Designing a minibinder against an Odoribacter DUF452 protein

The target was a DUF452 family protein from Odoribacter, or possibly one domain of it.

Target sequence: MRIEWLVKNNTDQVVVFFNGWGMDKRTFPRLEGEMDKIVCWDYRTLNTDSTPSFIGYKKINVVAWSMGVWAAANILPEWGIQPGHLVAFNGTERPVDNRWGIPSPVYLLTEKRMNEKGREKFFSRMFTCQKEQEEFFSCRPERELAGQIQELQAIRTQCEKYQHTLEWERAYVSEKDLIFPVENQQNWWEKRGVPTESLPTAHYPFYFFRTWEDIWKSKD

The starting design was an 86-residue helical minibinder: SRRRRSRRIDEVLREFRRSGRSDNKLEEELLRLLLELSGDPSNRSVIRHVLLYIEDMDEDEVREEVREAREEAREQRRRRRRRRRR

Predicted structure:
């Protein structure tokens, strides 16, 4: 797993963002907020030799997106932190599963057909709004395709070993998610007893928000 | 059983054709293969997501996916024969 500080000004709060498959630091949500910022990506392995030090932070907030939900669930216990806010977006702790994740036959064929065209198609499916898609592609990830293919394989093969769950404060579920089935997300979070909140967005939801704080505020 | 699963898939395919989502025979074949490979052909979430996956493909992509899915089905059948011989 790759971990990078995007903002390290020694403020008293930090947000840790767990990214999705195939992403890097370039796709970190451009949300407002006066806090330090960490991005995590590349789940070919969950192991890391660069675990962040959280000493001195009054609040440690975690936001996880898509495959990042599964990654966060399995790595945060090892970091020994108690998140102030812990919020999931468009993913579950069982990401490759016919009932609670991306259906296994679809995942396997996505993996087998992952080439330059397949990658482009996958990223395009994250959006239903052309403006949002164009904005995302202006900051697209710069990762090697071979590494992205290995990441798909690694997530699938690691799912049996890594089955931890967390006490998520809230799970956002986008109504137009074409990557991660809406019903499977709802079924999982209902089983987990985690409150869900519906968004009118596609798989990449972060253009809906203006600030990091808006993510964990009460809807009313 | 295989007959019960095949009957369930046939029912899903008839409903798919009536819905007007696709009249392309290659897309129907891919739907059938993916439902067979899922082992859970009556799961509404599997059916819905497979349909969304197929609808986003052009003809060349569907043809290639059918070829890949046929190979996977042969591999799955071969693994089942090995288990029975034990």
């Amino acid at each position: 797993m790759r971990i990078e500080w995007l903002v390290k000004n020694n403020t008293d709060q930090v947000v840790v963002f767990f990214n999705g498959w195939g992403m890097d630091k370039r796709t970190f949500p451009r949300l407002e907020g006066e806090m330090d910022k960490i991005v995590c990506w590349d789940y070919r392995t969950l192991n890391t030799d660069s675990t962040p030090s959280f000493i001195g932070y009054k609040k440690i907030n975690v936001v996880a997106w898509s495959m990042g939900v599964w990654a966060a669930a399995n790595i945060l216990p090892e970091w020994g932190i108690q998140p102030g806010h812990l919020v999931a977006f468009n993913g579950t702790e069982r990401p490759v599963d016919n009932r609670w994740g991306i259906p296994s036959p679809v995942y396997l064929l996505t993996e087998k057909r992952m080439n330059e065209k397949g990658r482009e198609k996958f990223f395009s499916r994250m959006f239903t709004c052309q403006k949002e898609q164009e904005e995302f592609f202006s900051c697209r990830p710069e990762r090697e395709l071979a590494g992205q293919i290995q990441e798909l394989q690694a997530i699938r093969t690691q799912c049996e070993k890594y089955q931890h769950t967390l006490e998520w404060e809230r799970a956002y579920v986008s109504e137009k998610d074409l990557i991660f089935p809406v019903e499977n997300q709802q079924n999982w979070w209902e089983k987990r007893g985690v409150p869900t909140e519906s968004l009118p967005t596609a798989h990449y939801p972060f253009y809906f928000f203006r600030t990091w704080e808006d993510i964990w505020k009460s809807k009313d | 059983s295989r007959r019960r699963r095949s009957r369930r898939i046939d029912e899903v395919l008839r409903e798919f054709r009536r819905s007007g989502r696709s009249d392309n025979k290659l897309e129907e074949e891919l739907l059938r293969l993916l439902l067979e490979l899922s082992g859970d052909p009556s799961n509404r979430s599997v059916i819905r997501h497979v349909l969304l996956y197929i609808e986003d493909m052009d003809e060349d992509e569907v043809r290639e996916e059918v070829r890949e899915a046929r190979e996977e089905a042969r591999e799955q059948r071969r693994r089942r024969r090995r288990r029975r011989r034990r």

The site took in the target's helical face around Pro105 and Leu109, the basic residues Lys112, Arg113, Lys117, Lys121 and Arg125, and a stretch from Leu178 to Asn184. Below, residues numbered up to 86 are the binder's, and higher numbers are the target's. All structures and binding outcomes were computed, and none was measured in an assay.

The first design put threonine in place of Asp56, in helix 3. The aspartate lay against Lys121 and Arg125, with a backbone hydrogen bond to the lysine and a salt bridge to the arginine. Predicted affinity was far higher than at the start, and this became the working design. Threonine kept the hydrogen bond and the packing on Arg125, while Glu64 formed a salt bridge with Arg113, and Glu65 and Glu68 paired with Lys112. Giving up one ion pair may have let helix 4 settle better against the basic patch.

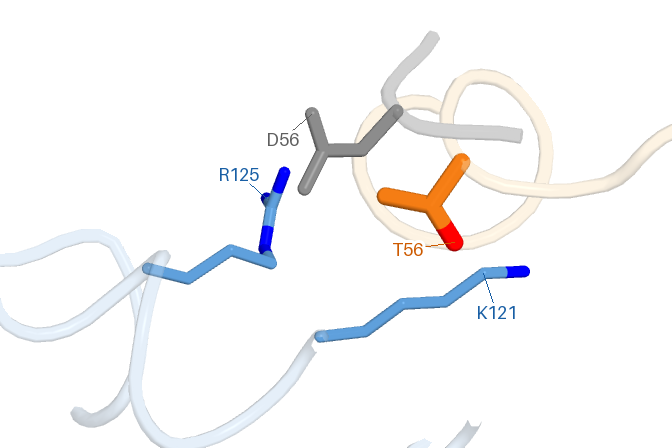
Threonine (new, orange) in place of Asp56 (old, gray), with target Lys121 and Arg125 (blue). Here and below, any dashes link polar atoms that lie close in one sampled model; only those that persist from model to model count as bonds in the text.

Next came valine in place of Ser45, which hydrogen-bonded to Asn184 from helix 3. The substitution was predicted to raise binding and was kept. Valine packed against Pro181 and Glu183, although His49 lost touch with Pro103. A compact nonpolar contact was probably worth more here than a hydrogen bond for which water could compete.

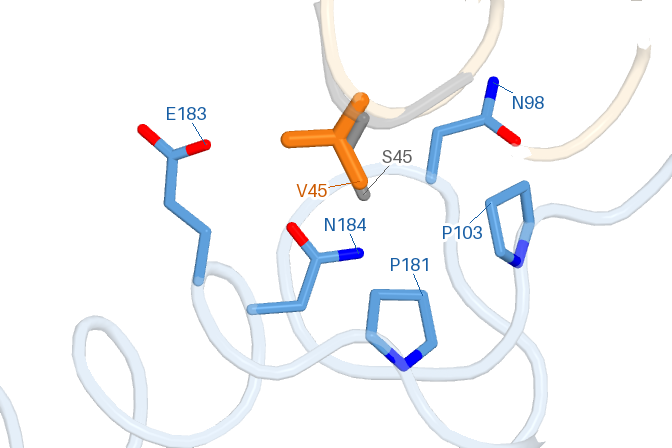
Valine in place of Ser45, with target Pro181, Glu183 and Asn184.

Arginine was then tried in place of Tyr53, a helix 3 residue that rested on Leu109 and Thr110 and hydrogen-bonded to the Leu109 backbone. The modelled complex seemed far more loosely bound, and the tyrosine stayed. The arginine sat near Arg125, so ring packing had apparently been traded for repulsion. A new salt bridge from Arg48 to Glu183 did not compensate.

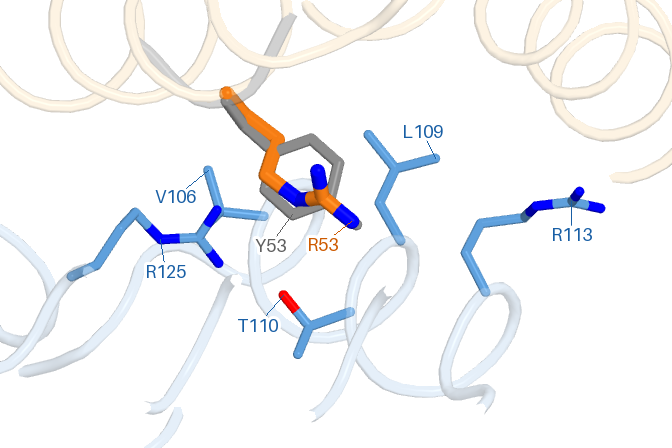
Arginine in place of Tyr53, with target Leu109, Thr110 and Arg125.

The following design had aspartate in place of both Ser38, which touched Pro105 from helix 2, and Glu68, which paired with Lys112 from helix 4. Its computed affinity was higher, and both substitutions were carried forward. Each aspartate retained its predecessor's contact. Arg48 gained a salt bridge to Glu183, while Leu34 left Leu109 and Tyr53 lost its hydrogen bond. Neither substitution was tested alone, so the credit could not be divided.

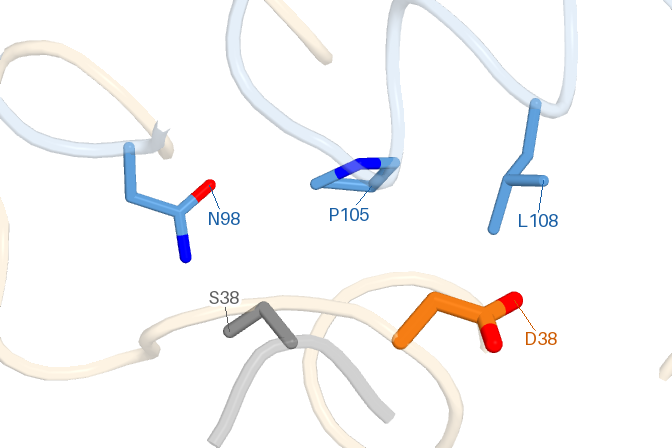
Aspartate in place of Ser38, with target Asn98, Pro105 and Leu108.

Glutamine in place of Arg48 changed the helix 3 residue now paired with Glu183. This was predicted to lower binding and was dropped. Glutamine found no lasting partner, and Thr56 lost its packing on Lys121. Arg44 took up Glu183 instead, but a positive charge at position 48 seemed to serve better.

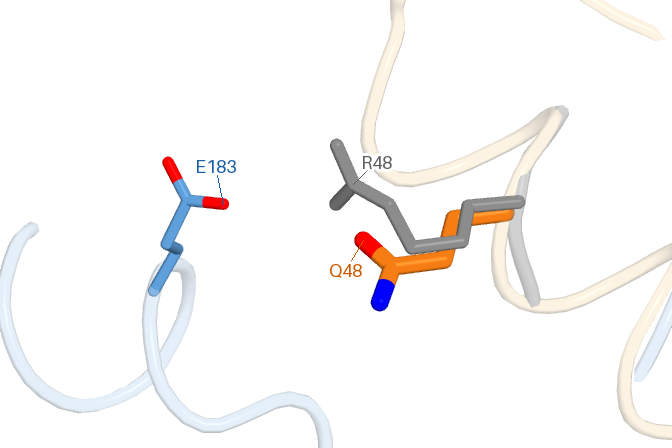
Glutamine in place of Arg48, with target Glu183.

Methionine went in place of Leu35, a helix 2 residue with no persistent target contact. The modelled complex seemed about as tightly bound, and the working design was unchanged. Methionine also stayed off the target, though Leu34 returned to Leu109. A similar hydrophobic side chain was apparently tolerated here.

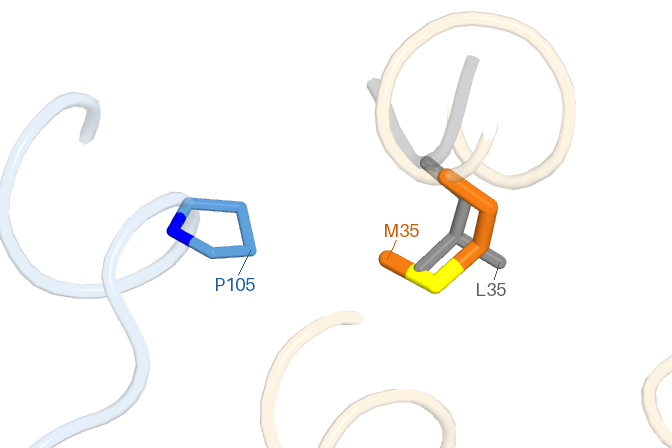
Methionine in place of Leu35, with target Pro105.

Another design put tyrosine in place of Met57, which grazed Leu109, Arg113 and Lys121 from the loop after helix 3. Predicted affinity was far lower, so methionine was retained. The variant could not be placed reliably on the target, leaving no contacts to interpret. Perhaps a rigid ring could not fit where the flexible methionine had.

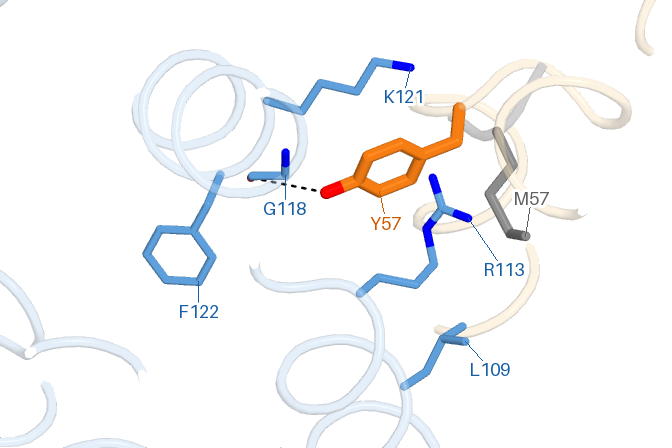
Tyrosine in place of Met57, with target Leu109, Arg113 and Lys121.

Tyrosine was also tried in place of Glu65, in helix 4. The glutamate lay against Leu109, Lys112 and Arg113 and formed salt bridges with both basic residues. The substitution was predicted to lower binding sharply and was discarded. The ring still packed on Leu109 and Arg113, but the salt bridges were gone, which was the likeliest cause. Contacts also reshuffled around Pro105, and Val45 left Pro181.

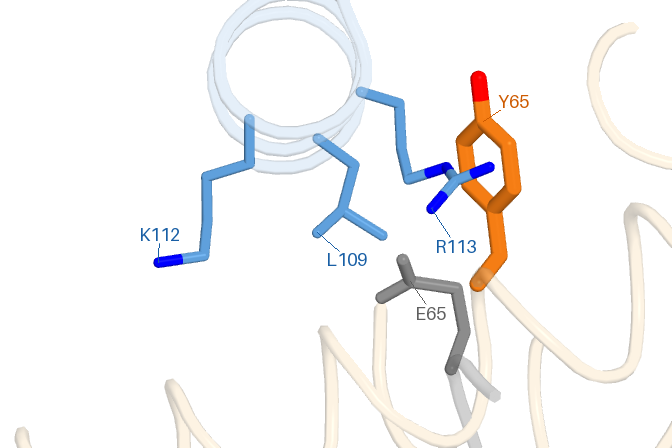
Tyrosine in place of Glu65, with target Leu109, Lys112 and Arg113.

Phenylalanine was placed at Val46, where helix 3 met Asn98, Pro103 and Pro105. The complex seemed more loosely bound in the prediction, and valine stayed. The ring touched the same residues, and His49 and Tyr53 gained contacts, but Val45 came off Pro181, Val50 off Pro105, and Thr56 stopped packing on Lys121. The extra bulk probably disturbed the seating of the helix.

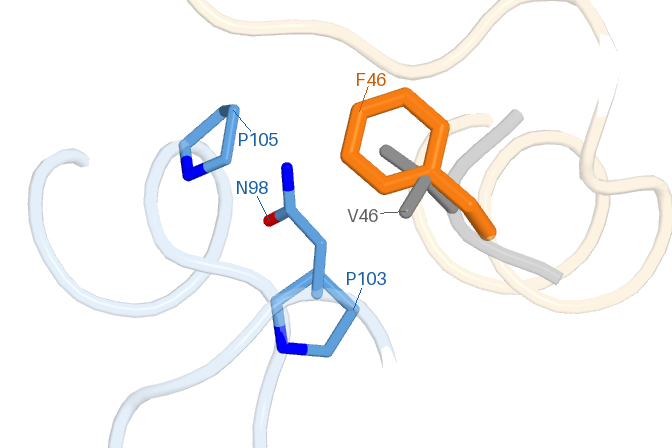
Phenylalanine in place of Val46, with target Asn98, Pro103 and Pro105.

Then came glutamine in place of Gly39, a loop residue with no regular target contact. Computed affinity was lower, and glycine was kept. Glutamine made no steady contact either, so the interface offered no explanation. The turn after helix 2 may have needed backbone angles that glycine adopts most easily.

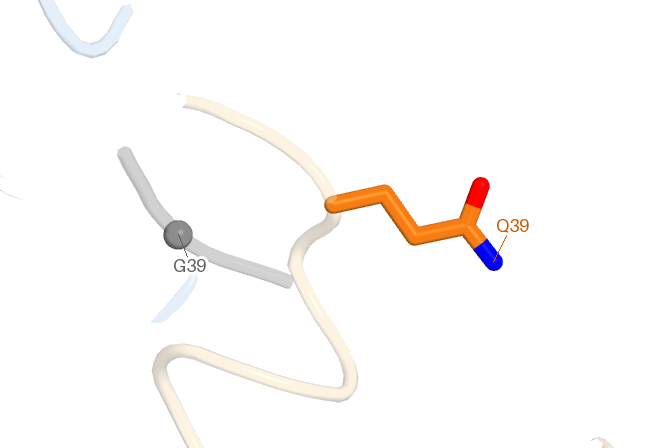
Glutamine in place of Gly39, with the old binder overlaid on the new pose and no target residue near enough to draw.

Position 45 was revisited with phenylalanine in place of the valine that rested on Pro181 and Glu183. This was predicted to lower binding greatly and was not adopted. The ring lay along Leu178, Ile179, Phe180 and Pro181, and the binder shifted. Despite some new contacts, Asp38 left Pro105, Val46 left Asn98, and the salt bridge from Arg48 to Glu183 broke. The spot seemed to suit a nonpolar group only if it was small.

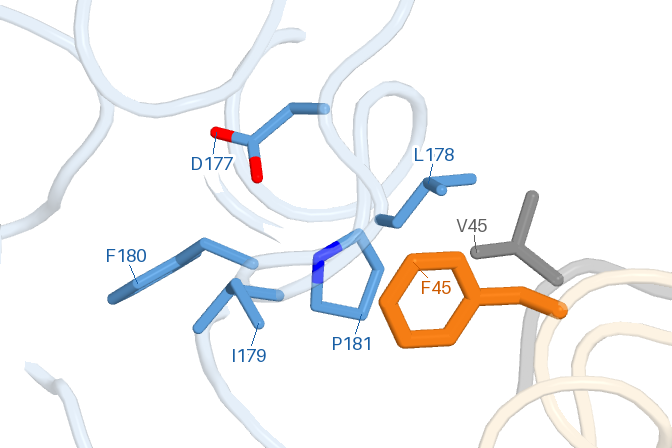
Phenylalanine in place of Val45, with target Leu178, Ile179, Phe180 and Pro181 and the old binder overlaid on the new pose.

One design combined aspartate in place of Leu52, which brushed Arg125 from helix 3, with tyrosine in place of Met57, lightly touching Leu109, Arg113 and Lys121. The modelled complex seemed far more loosely bound, and neither was kept. No dependable pose emerged. Tyr57 alone had done the same, so the aspartate's effect could not be judged.

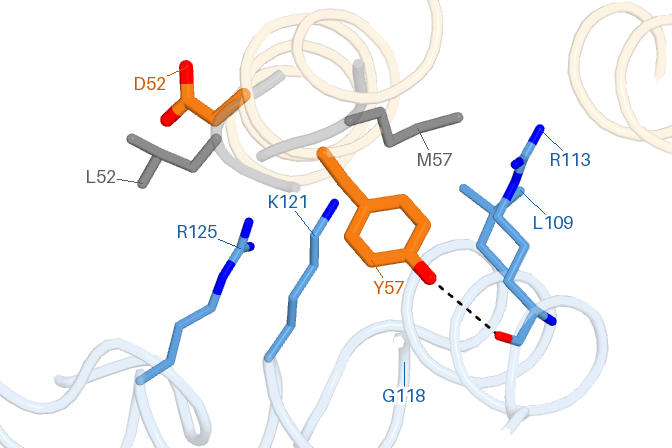
Aspartate in place of Leu52 and tyrosine in place of Met57, with target Leu109, Arg113, Lys121 and Arg125.

Aspartate in place of Glu64 shortened a helix 4 side chain that paired with Arg113. Predicted affinity was about the same, and the working design stood. The aspartate had no steady target contact. The lost salt bridge was probably dispensable because Glu61 and Glu65 also engaged Arg113.

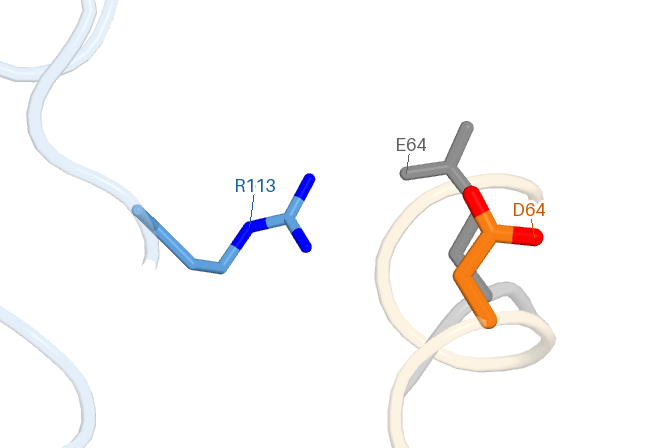
Aspartate in place of Glu64, with target Arg113.

Aspartate was likewise put in place of Glu61, which packed on Arg113 from helix 4 and formed salt bridges with Arg113, Lys117 and Lys121. The substitution was predicted to lower binding and was set aside. Aspartate held on to Arg113 and Lys121 but lost Lys117, suggesting that glutamate's extra methylene was needed to span the cluster.

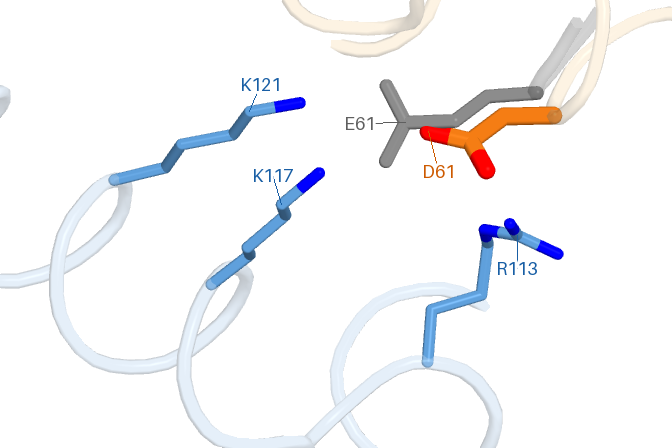
Aspartate in place of Glu61, with target Arg113, Lys117 and Lys121.

Valine was tried in place of Leu52, with its glancing contact to Arg125. The computed complex seemed more loosely bound, so leucine remained. Valine grazed Arg125 too. His49 gained contacts with Pro103, Val106 and the Ile179 backbone, while Thr56 lost its packing on Lys121. These changes gave no clear cause, though valine's poorer helix propensity may have contributed.

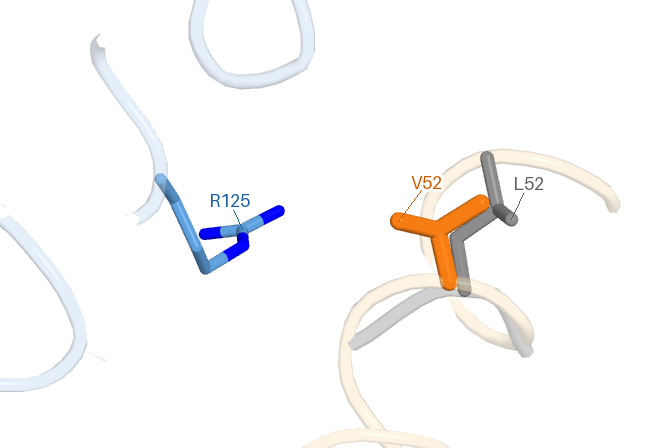
Valine in place of Leu52, with target Arg125.

Tryptophan went in place of Glu65, which touched Leu109 and paired with Lys112 and Arg113. Predicted affinity was far lower, and the glutamate stayed. No trustworthy pose was found. As with tyrosine, a bulky neutral ring was presumably a poor replacement for a carboxylate between positive charges.

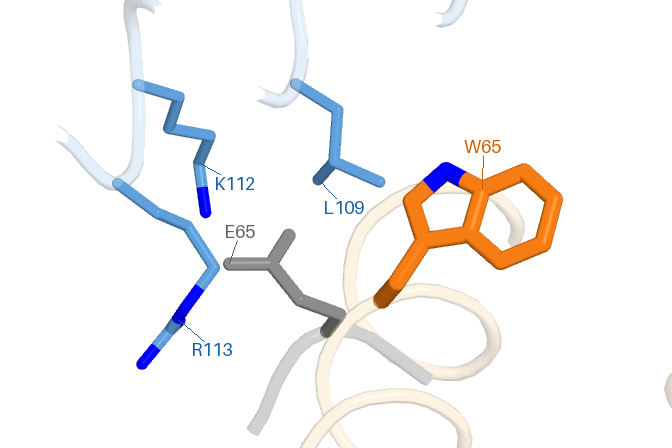
Tryptophan in place of Glu65, overlaid on the earlier design's pose, with target Leu109, Lys112 and Arg113.

The best design overall carried Asp38, Val45, Thr56 and Asp68. It was predicted to bind far better than the starting design, with a confidently modelled interface.

Final sequence: SRRRRSRRIDEVLREFRRSGRSDNKLEEELLRLLLELDGDPSNRVVIRHVLLYIETMDEDEVREEVRDAREEAREQRRRRRRRRRR

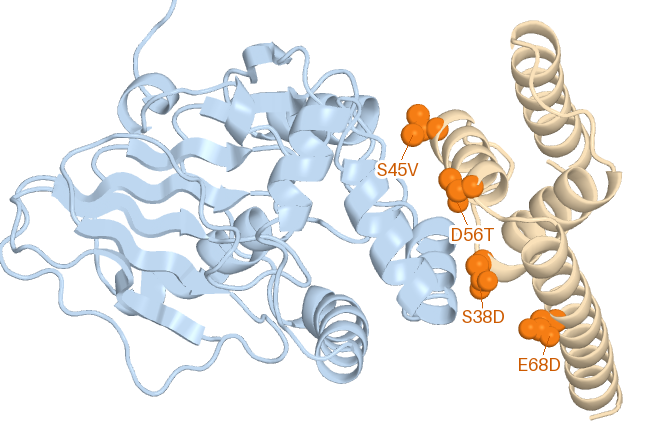
The final complex, with the target pale blue, the binder pale orange and the side chains changed from the start as orange spheres.

The predictions favored a binder that met this target with compact packing from helix 3 and negative charge from helix 4. Valines at 45 and 46 suited the surface around the target's Pro181, Pro103 and Pro105, with His49 and Val50 alongside. Tyr53 covered Leu109 and Thr110, Arg48 answered Glu183, and threonine was preferred to aspartate at 56, beside Lys121 and Arg125. On the basic patch, glutamates at 61 and 65 mattered, accompanied by Asp58 and Asp68, whereas the salt bridge from 64 was expendable.

The predictions disfavored aromatic rings in place of Val45, Val46, Met57 or Glu65, a positive charge at 53, a neutral glutamine at 48 and a shorter acid at 61. They also favored keeping Gly39 and Leu52, although those residues made little or no contact with the target.